Mutating a minibinder against an ASCH domain-containing protein from Verrucomicrobia bacterium SCN 57-15

Target sequence: MILSFGLAKAPALAKTKTVTRRDWSDKYASQFRPGTIHSAWTAAPYARGKFIGKIEIISIQREALVNLSKSREYAREELRKEGGLWTLPEFLKLFEELRFGHPFRVEFKWL

Starting binder: MSEEEKRKKRAFLSELSKNLPPEIRQFLKELLEAYLNDEIGKGEIYAQIKENGGKDEPEARKIFDKVLSV

Folding the sequences together gives this model.
């Protein structure tokens, strides 16, 4: 599969981003089982995206965004893994504006 | 969601997006189809629009605000 990282382009290009949150159905998420390999891109093809590299899925499960508010240490590490672009308030506000429901937390490694 | 509601949303998207370039019209159509087929949620629609909409992002967002509000 192809994943685009246009909202976190710099940390994706630097390959320091290792977690992404996606508003997928269970059916669509089933394609991203642990051990599967996917292609990371800076944007969709019509937006002239460029290939970044391959990723391997480490884990995928639903996680409510409110869980980030339950532990400062957890939030700090998650924000770092998401790319370090946002404070917790900024991150939560972004996903509220995007109307995220109950997203999948996808952890991956760069190959 | 009923097939009638799906048909209404498709028609409404087509009408509201008719002044956009063909590439972005097709992109928005694909997002709506993925949503209607229970593959993605609203959050993925708006994330994809923000990521890939370029100069057309504000209009695409407004279109989906209307299409999804029924």
């Amino acid at each position: 599969m192809i994943l685009s990282f246009g909202l976190a382009k710099a940390p994706a290009l630097a390959k320091t981003k290792t977690v992404t949150r996606r508003d997928w159905s269970d059916k669509y998420a089933s394609q991203f089982r642990p051990g599967t390999i996917h292609s990371a891109w800076t944007a969709a093809p019509y937006a002239r995206g460029k290939f970044i590299g391959k990723i391997e899925i480490i884990s995928i499960q639903r996680e409510a965004l409110v869980n980030l508010s339950k532990s400062r240490e957890y939030a700090r590490e998650e924000l770092r893994k998401e790319g370090g672009l946002w404070t917790l308030p900024e991150f939560l506000k972004l996903f509220e504006e995007l109307r995220f429901g109950h997203p999948f937390r996808v952890e991956f490694k760069w190959l | 969601m009923s097939e009638e509601e799906k048909r209404k949303k498709r028609a409404f998207l087509s009408e509201l997006s008719k002044n956009l370039p063909p590439e972005i019209r097709q992109f928005l159509k694909e997002l709506l189809e993925a949503y209607l087929n229970d593959e993605i949620g609203k959050g993925e629609i708006y994330a994809q629009i923000k990521e890939n909409g370029g100069k057309d992002e504000p209009e695409a967002r407004k279109i989906f605000d209307k299409v999804l509000s029924v």

All structures and outcomes here come from computational prediction, and none has been confirmed by experiment.

1. Binder Asn52 to Asp. The Asn hydrogen-bonds to the backbone of target Ala44, bonds through its own backbone to target Tyr46, and rests against target Tyr46 and Ala47. Were the binder to take on this mutation, the predicted result would be a large loss of binding. No reliable complex emerges. Asp lacks the amide hydrogen-bond donor, which this arrangement of the interface may depend on. The starting design remains the incumbent.

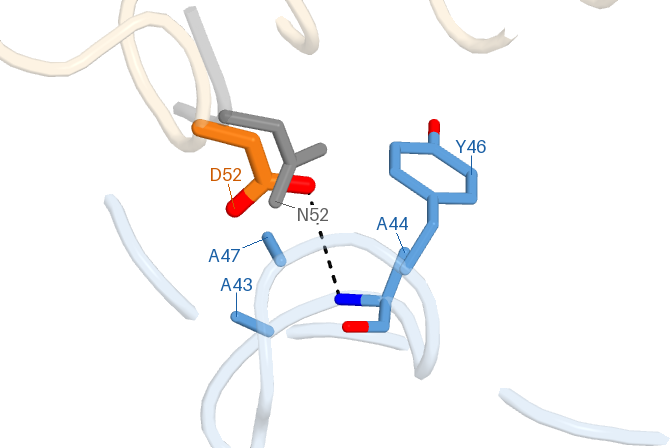
Binder Asn52 to Asp, with the old side chain gray, the new one orange, and target Ala43, Ala44, Tyr46 and Ala47 blue. In every panel, a dashed line is a polar contact in that particular model; the description keeps to bonds found in a majority of the models.

2. Binder Asn52 to Glu, again replacing the amide that bonds to target Ala44. Relative to the incumbent, this variant is predicted to bind far worse, and it is dropped. Its placement is uncertain too. Extra reach apparently does not help a carboxylate substitute for the amide here.

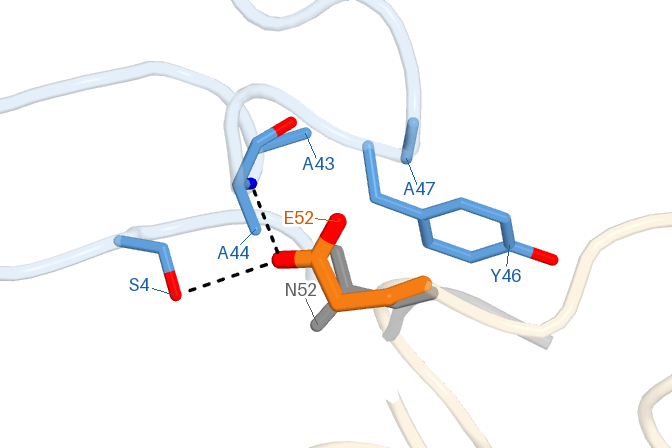
Binder Asn52 to Glu, with target Ser4, Ala43, Ala44, Tyr46 and Ala47.

3. Binder Glu30 to Asn, at a helix 2 position with no consistent target contact. On this prediction, the mutation would make binding weaker, so Glu stays. Asn makes no consistent contact either, leaving the loss unexplained by the interface, although Asn is generally less comfortable in a helix.

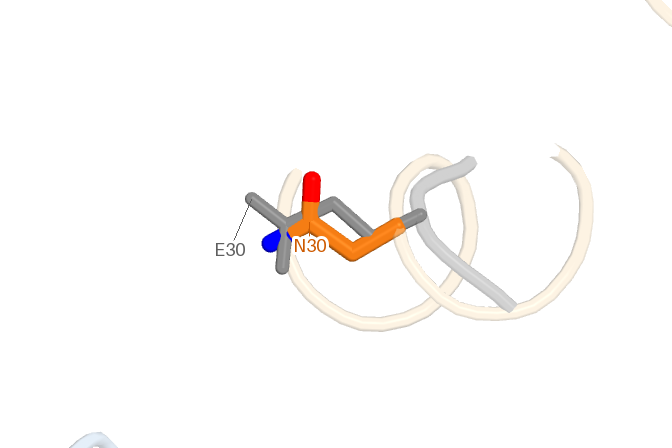
Binder Glu30 to Asn, with no target residue near enough to draw.

4. Binder Glu44 to Leu and Glu51 to Tyr, both in helix 3. Glu44 lies against target Asp23 and Trp24. Glu51 hydrogen-bonds to target Ser4 and the Gly6 backbone, and also contacts Leu7. This variant is predicted to be a much weaker binder than the incumbent and is discarded. The model cannot settle on a complex. Tyr might crowd the target loop, but either mutation could be responsible.

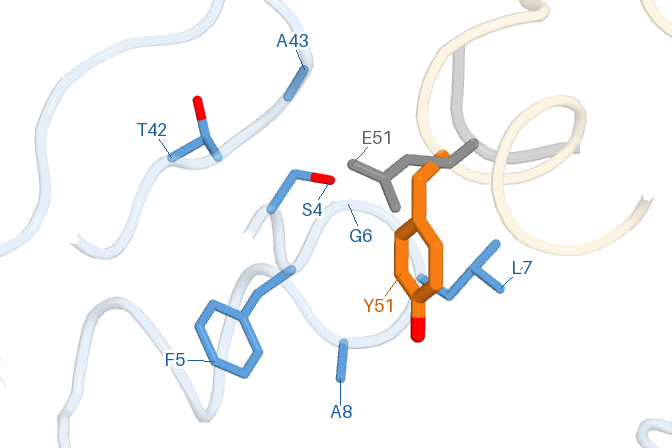
Binder Glu51 to Tyr, laid onto the earlier design's pose, with target Ser4, Phe5, Gly6 and Leu7.

5. Binder Ile24 to Phe and Glu39 to Ala. Ile24 grazes target Tyr46, while Glu39, in a loop, makes backbone hydrogen bonds with target Ser25 and leans on Tyr28. If both are introduced, the predicted verdict is essentially no change, and neither is kept. Phe24 meets target Tyr46 more fully, and binder Phe27 reaches target Ala44. Ala39 preserves the loop's contacts, which suggests they need little from the side chain.

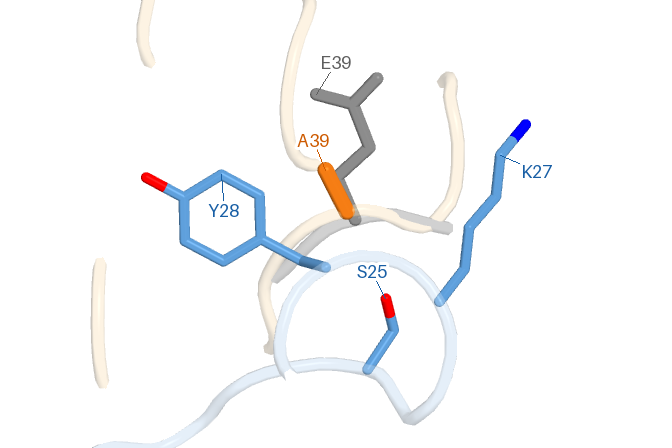
Binder Glu39 to Ala, with target Ser25, Lys27 and Tyr28.

6. Binder Ala47 to Gln, where the helix 3 methyl group touches target Phe100. Were the binder to adopt it, predicted binding would stay about the same, so the incumbent stands. Gln still touches only target Phe100. Binder Glu44 gains a hydrogen bond to target Trp24, while binder Glu51 sits less closely against target Ser4. There seems to be room here, but a polar amide makes little of it.

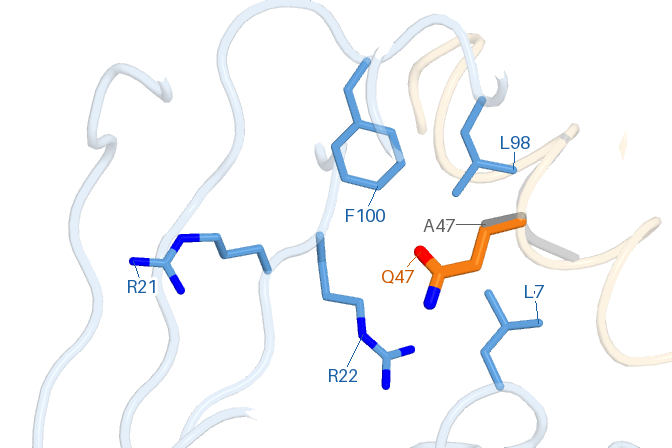
Binder Ala47 to Gln, with target Leu7, Arg22, Leu98 and Phe100.

7. Binder Glu39 to Phe and Tyr46 to Arg. Glu39 contacts target Ser25 and Tyr28, and binder Tyr46 lies across target Leu98 and Arg99. Relative to the incumbent, the pair is predicted to bind worse, and it is set aside. Phe39 keeps the loop contacts and adds target Lys27. Arg46 bonds to the backbone of target Leu98 but brings positive charge close to target Arg99, and binder Lys50 loses Leu98. Repulsion is a plausible cause, though neither mutation is tested alone.

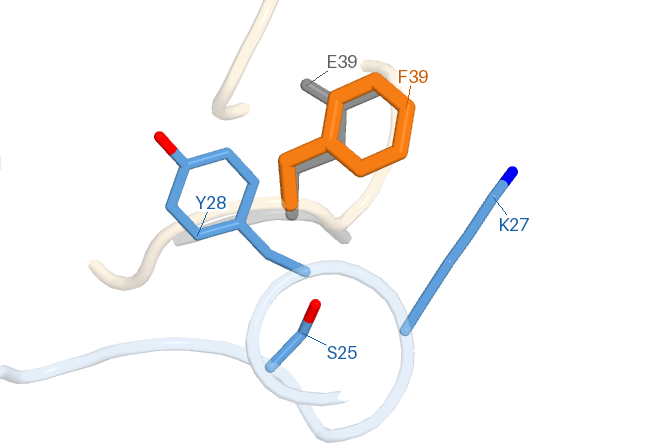
Binder Glu39 to Phe, with target Ser25, Lys27 and Tyr28.

8. Binder Glu39 to Leu and Glu44 to Arg. The first sits by target Ser25 and Tyr28, the second against target Asp23 and Trp24. On this prediction, the pair would make binding far weaker, and it is rejected. There is no trustworthy complex to inspect. Since position 39 has accepted Ala, I suspect the charge reversal at 44, near target Arg22, but that is unproven.

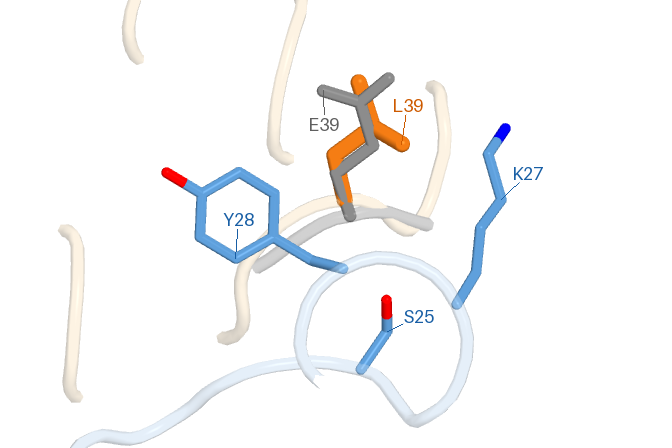
Binder Glu39 to Leu, laid onto the earlier design's pose, with target Ser25, Lys27 and Tyr28.

9. Binder Glu51 to Asp, shortening the side chain that bonds to target Ser4 and the Gly6 backbone. The Asp variant is predicted to be a far weaker binder than the incumbent, so Glu stays. The binder's placement becomes unreliable. Perhaps the shorter carboxylate cannot reach the same partners, leaving an unsatisfied charge against the target loop.

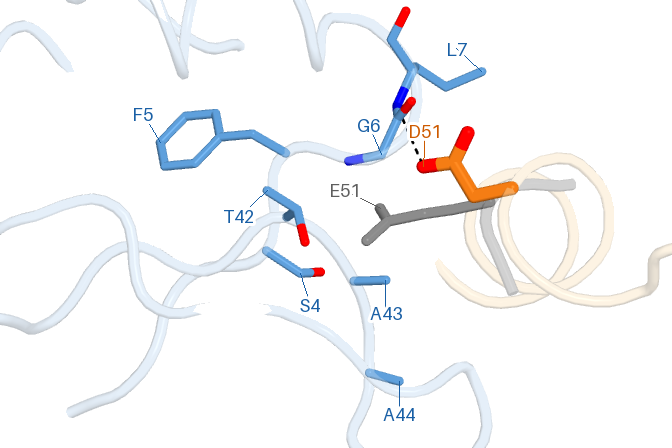
Binder Glu51 to Asp, with target Ser4, Phe5, Gly6 and Leu7.

10. Binder Lys42 to Tyr, near the start of helix 3, where Lys only brushes target Asp23 and Leu98. If it is introduced, the predicted verdict is severe impairment, and the incumbent holds. No dependable complex forms in the model. Such light contacts do not explain the loss, though a rigid ring may fit poorly where the loop enters the helix.

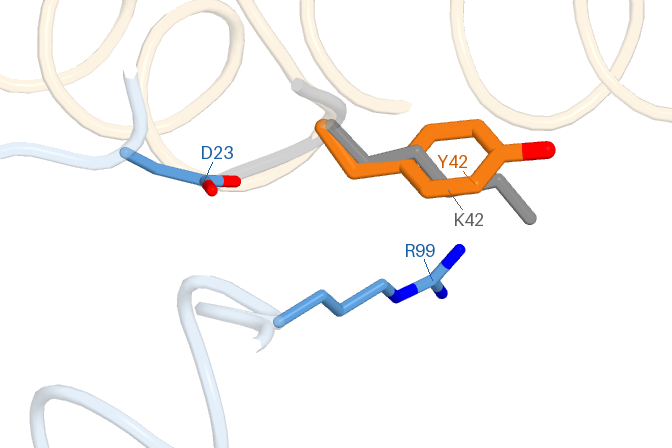
Binder Lys42 to Tyr, with target Asp23 and Arg99.

11. Binder Glu39 to Arg, reversing the charge beside target Ser25 and Tyr28. Were the binder to take this on, predicted binding would be about unchanged, so it is not kept. Arg retains the Ser25 bonds and the Tyr28 contact, further suggesting that the backbone does most of this work.

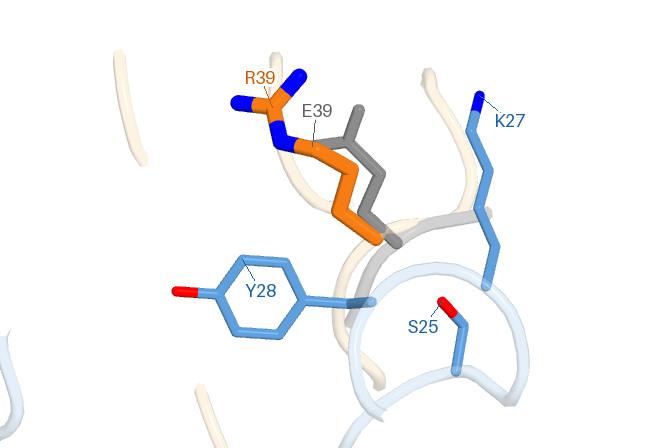
Binder Glu39 to Arg, with target Ser25, Lys27 and Tyr28.

12. Binder Ala47 to Met, at the position touching target Phe100. Relative to the incumbent, this variant is predicted to bind better, and it becomes the new incumbent. Met reaches target Arg22 and Leu98 as well as Phe100, and binder Glu44 bonds to target Trp24. That bond also appears with Gln47, so the likelier source of the gain is a flexible, nonpolar side chain filling a largely hydrophobic recess.

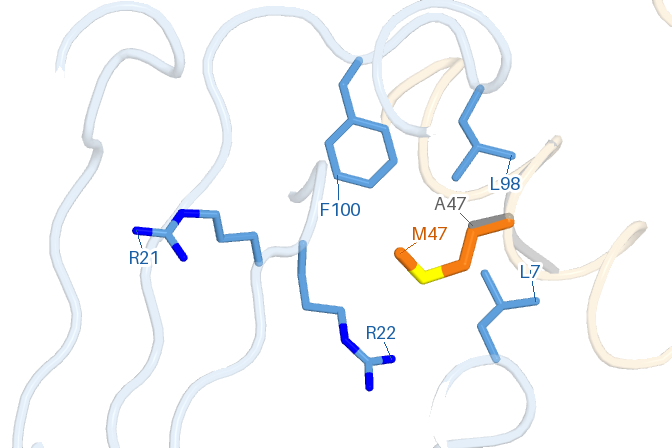
Binder Ala47 to Met, with target Leu7, Arg22, Leu98 and Phe100.

13. Binder Lys42 to Ile and Tyr46 to Gln. Lys42 now bonds through its backbone to target Asp23, and binder Tyr46 covers target Leu98 and Arg99. On this prediction, the pair would make binding weaker, so neither is carried forward. Ile42 keeps the bond and touches target Arg99, and binder Met47 gains target Leu7. However, Gln46 contacts only Leu98, binder Lys50 loses Leu98, and binder Asp65 loses its salt bridge to Arg99. The missing aromatic ring may matter, but Ile42 could share the blame.

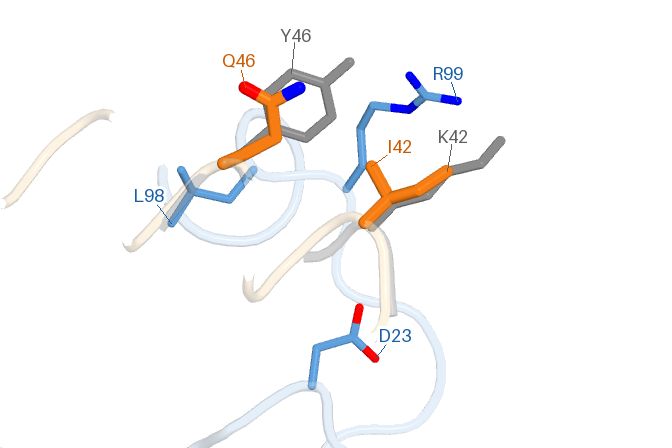
Binder Lys42 to Ile and Tyr46 to Gln, with target Asp23, Leu98 and Arg99.

14. Binder Glu39 to Asp. In the incumbent, this Glu makes only its backbone bonds with target Ser25. The Asp variant is predicted to be a stronger binder and takes over as incumbent. It keeps those bonds, touches target Tyr28 and forms a salt bridge with target Lys27, to which the backbone of binder Asn37 also bonds. The shorter side chain seems to place the charge where Glu does not.

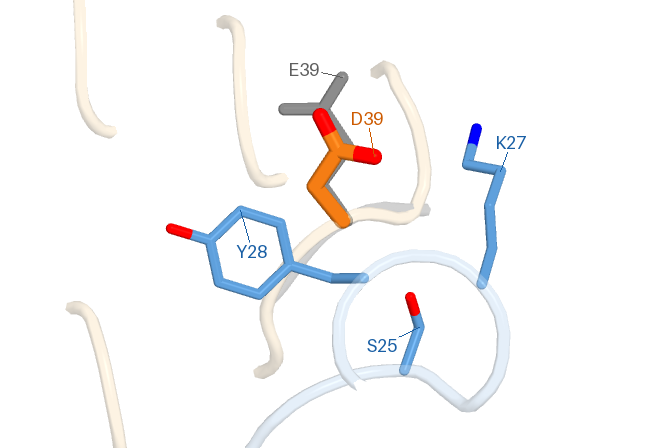
Binder Glu39 to Asp, with target Ser25, Lys27 and Tyr28.

15. Binder Glu23 to Met and Ala34 to Met, both in helix 2. Glu23 skims target Tyr46, and Ala34 has no lasting target contact. If both are introduced, the predicted verdict is improvement, and both join the incumbent. Met23 settles against target Tyr46 and Met34 against target Tyr28, while binder Glu44 bonds to the backbone of target Asp23. Met suits aromatic faces, so either new contact, or both, could account for the gain.

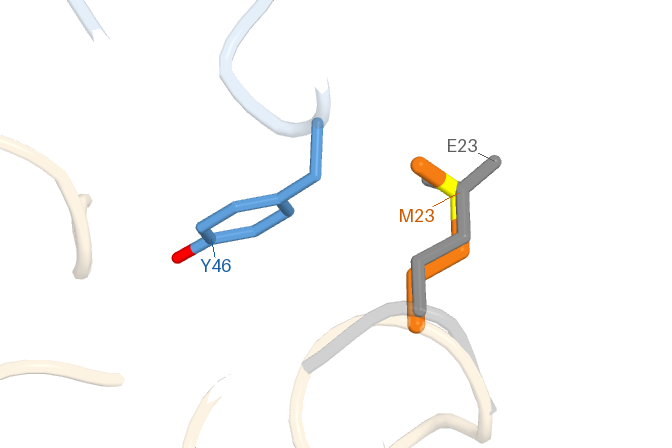
Binder Glu23 to Met, with target Tyr46.

16. Binder Phe27 to Met and Glu51 to Ala. Phe27 rests on target Tyr46. Glu51 lies along target Ser4 to Leu7, bonding to Ser4 and the Gly6 backbone. Were the binder to take on both, the predicted result would be improved binding, and both are kept. Met27 still meets target Tyr46, Ala51 touches target Gly6 and Leu7, and binder Gln48 takes over bonding to Ser4. Binder Met23 gains target Ala47 and binder Glu30 gains target Tyr46, while binder Ile24 loses Tyr46 and binder Asn52 loses target Ala44. Removing a confined charge may let the helices reseat, although the two mutations cannot be credited separately.

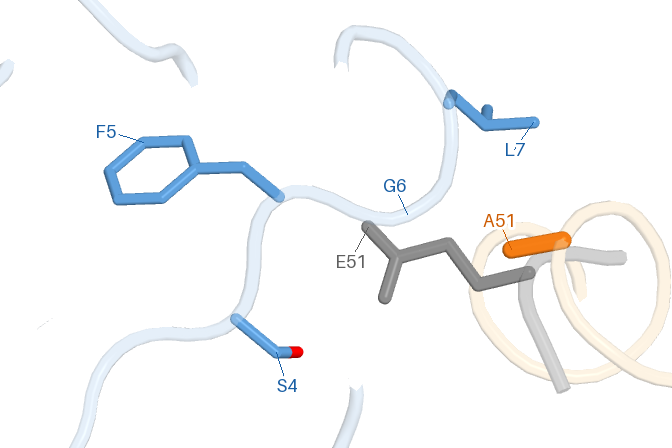
Binder Glu51 to Ala, with target Ser4, Phe5, Gly6 and Leu7.

17. Binder Asn52 to Asp again, with the Asn now touching only target Ala47. Relative to the incumbent, this variant is expected to bind about the same, so Asn stays. Asp keeps that contact, and binder Glu44 moves against target Arg22. The contrast with the first variant may arise because there is no longer a bond to target Ala44 to lose, or because neighboring Glu51 and its charge are gone.

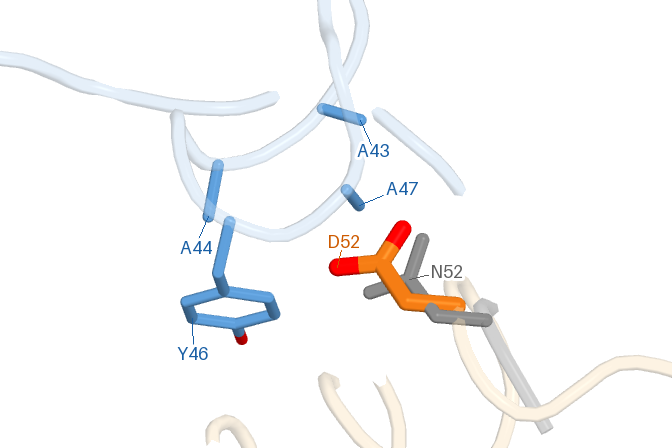
Binder Asn52 to Asp, with target Ala43, Ala44, Tyr46 and Ala47.

The best design overall is variant 16, which has a confidently modelled interface and is predicted to bind far better than the start. It carries Glu23 to Met, Phe27 to Met, Ala34 to Met, Glu39 to Asp, Ala47 to Met and Glu51 to Ala.

Final binder: MSEEEKRKKRAFLSELSKNLPPMIRQMLKELLEMYLNDDIGKGEIYMQIKANGGKDEPEARKIFDKVLSV

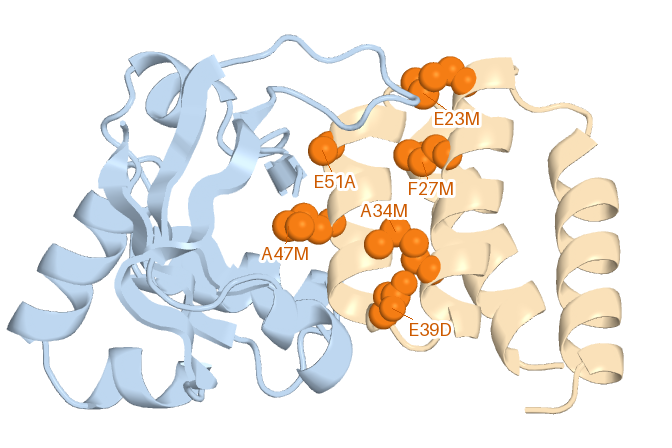
The whole final complex, with the target pale blue, the binder pale orange, and side chains that differ from the start as orange spheres.

The predictions favor a binder whose backbone, from residue 38 to 43, hydrogen-bonds with target Asp23 and Ser25, with Asp at binder 39 to pair with target Lys27. Along helix 3, they favor Glu44 against target Arg22, Asp23 and Trp24, Tyr46 across target Leu98 and Arg99, and nonpolar Met47 among target Leu7, Arg22, Leu98 and Phe100. A small Ala51 fits by target Gly6 when binder Gln48 bonds to target Ser4. On helix 2, Met at 23 and 27 covers target Tyr46 and Met at 34 covers target Tyr28, though these Met residues and Ala51 are supported only by paired mutations.

The predictions disfavor Asn at binder 30, Tyr at 42 and Asp at 51, as well as an acid at 52 while Asn52 bonds to target Ala44 and Glu51 is present. Replacing binder Glu44 or Tyr46, or putting Tyr at 51, also looks risky, with the caveat that each of those changes comes alongside another.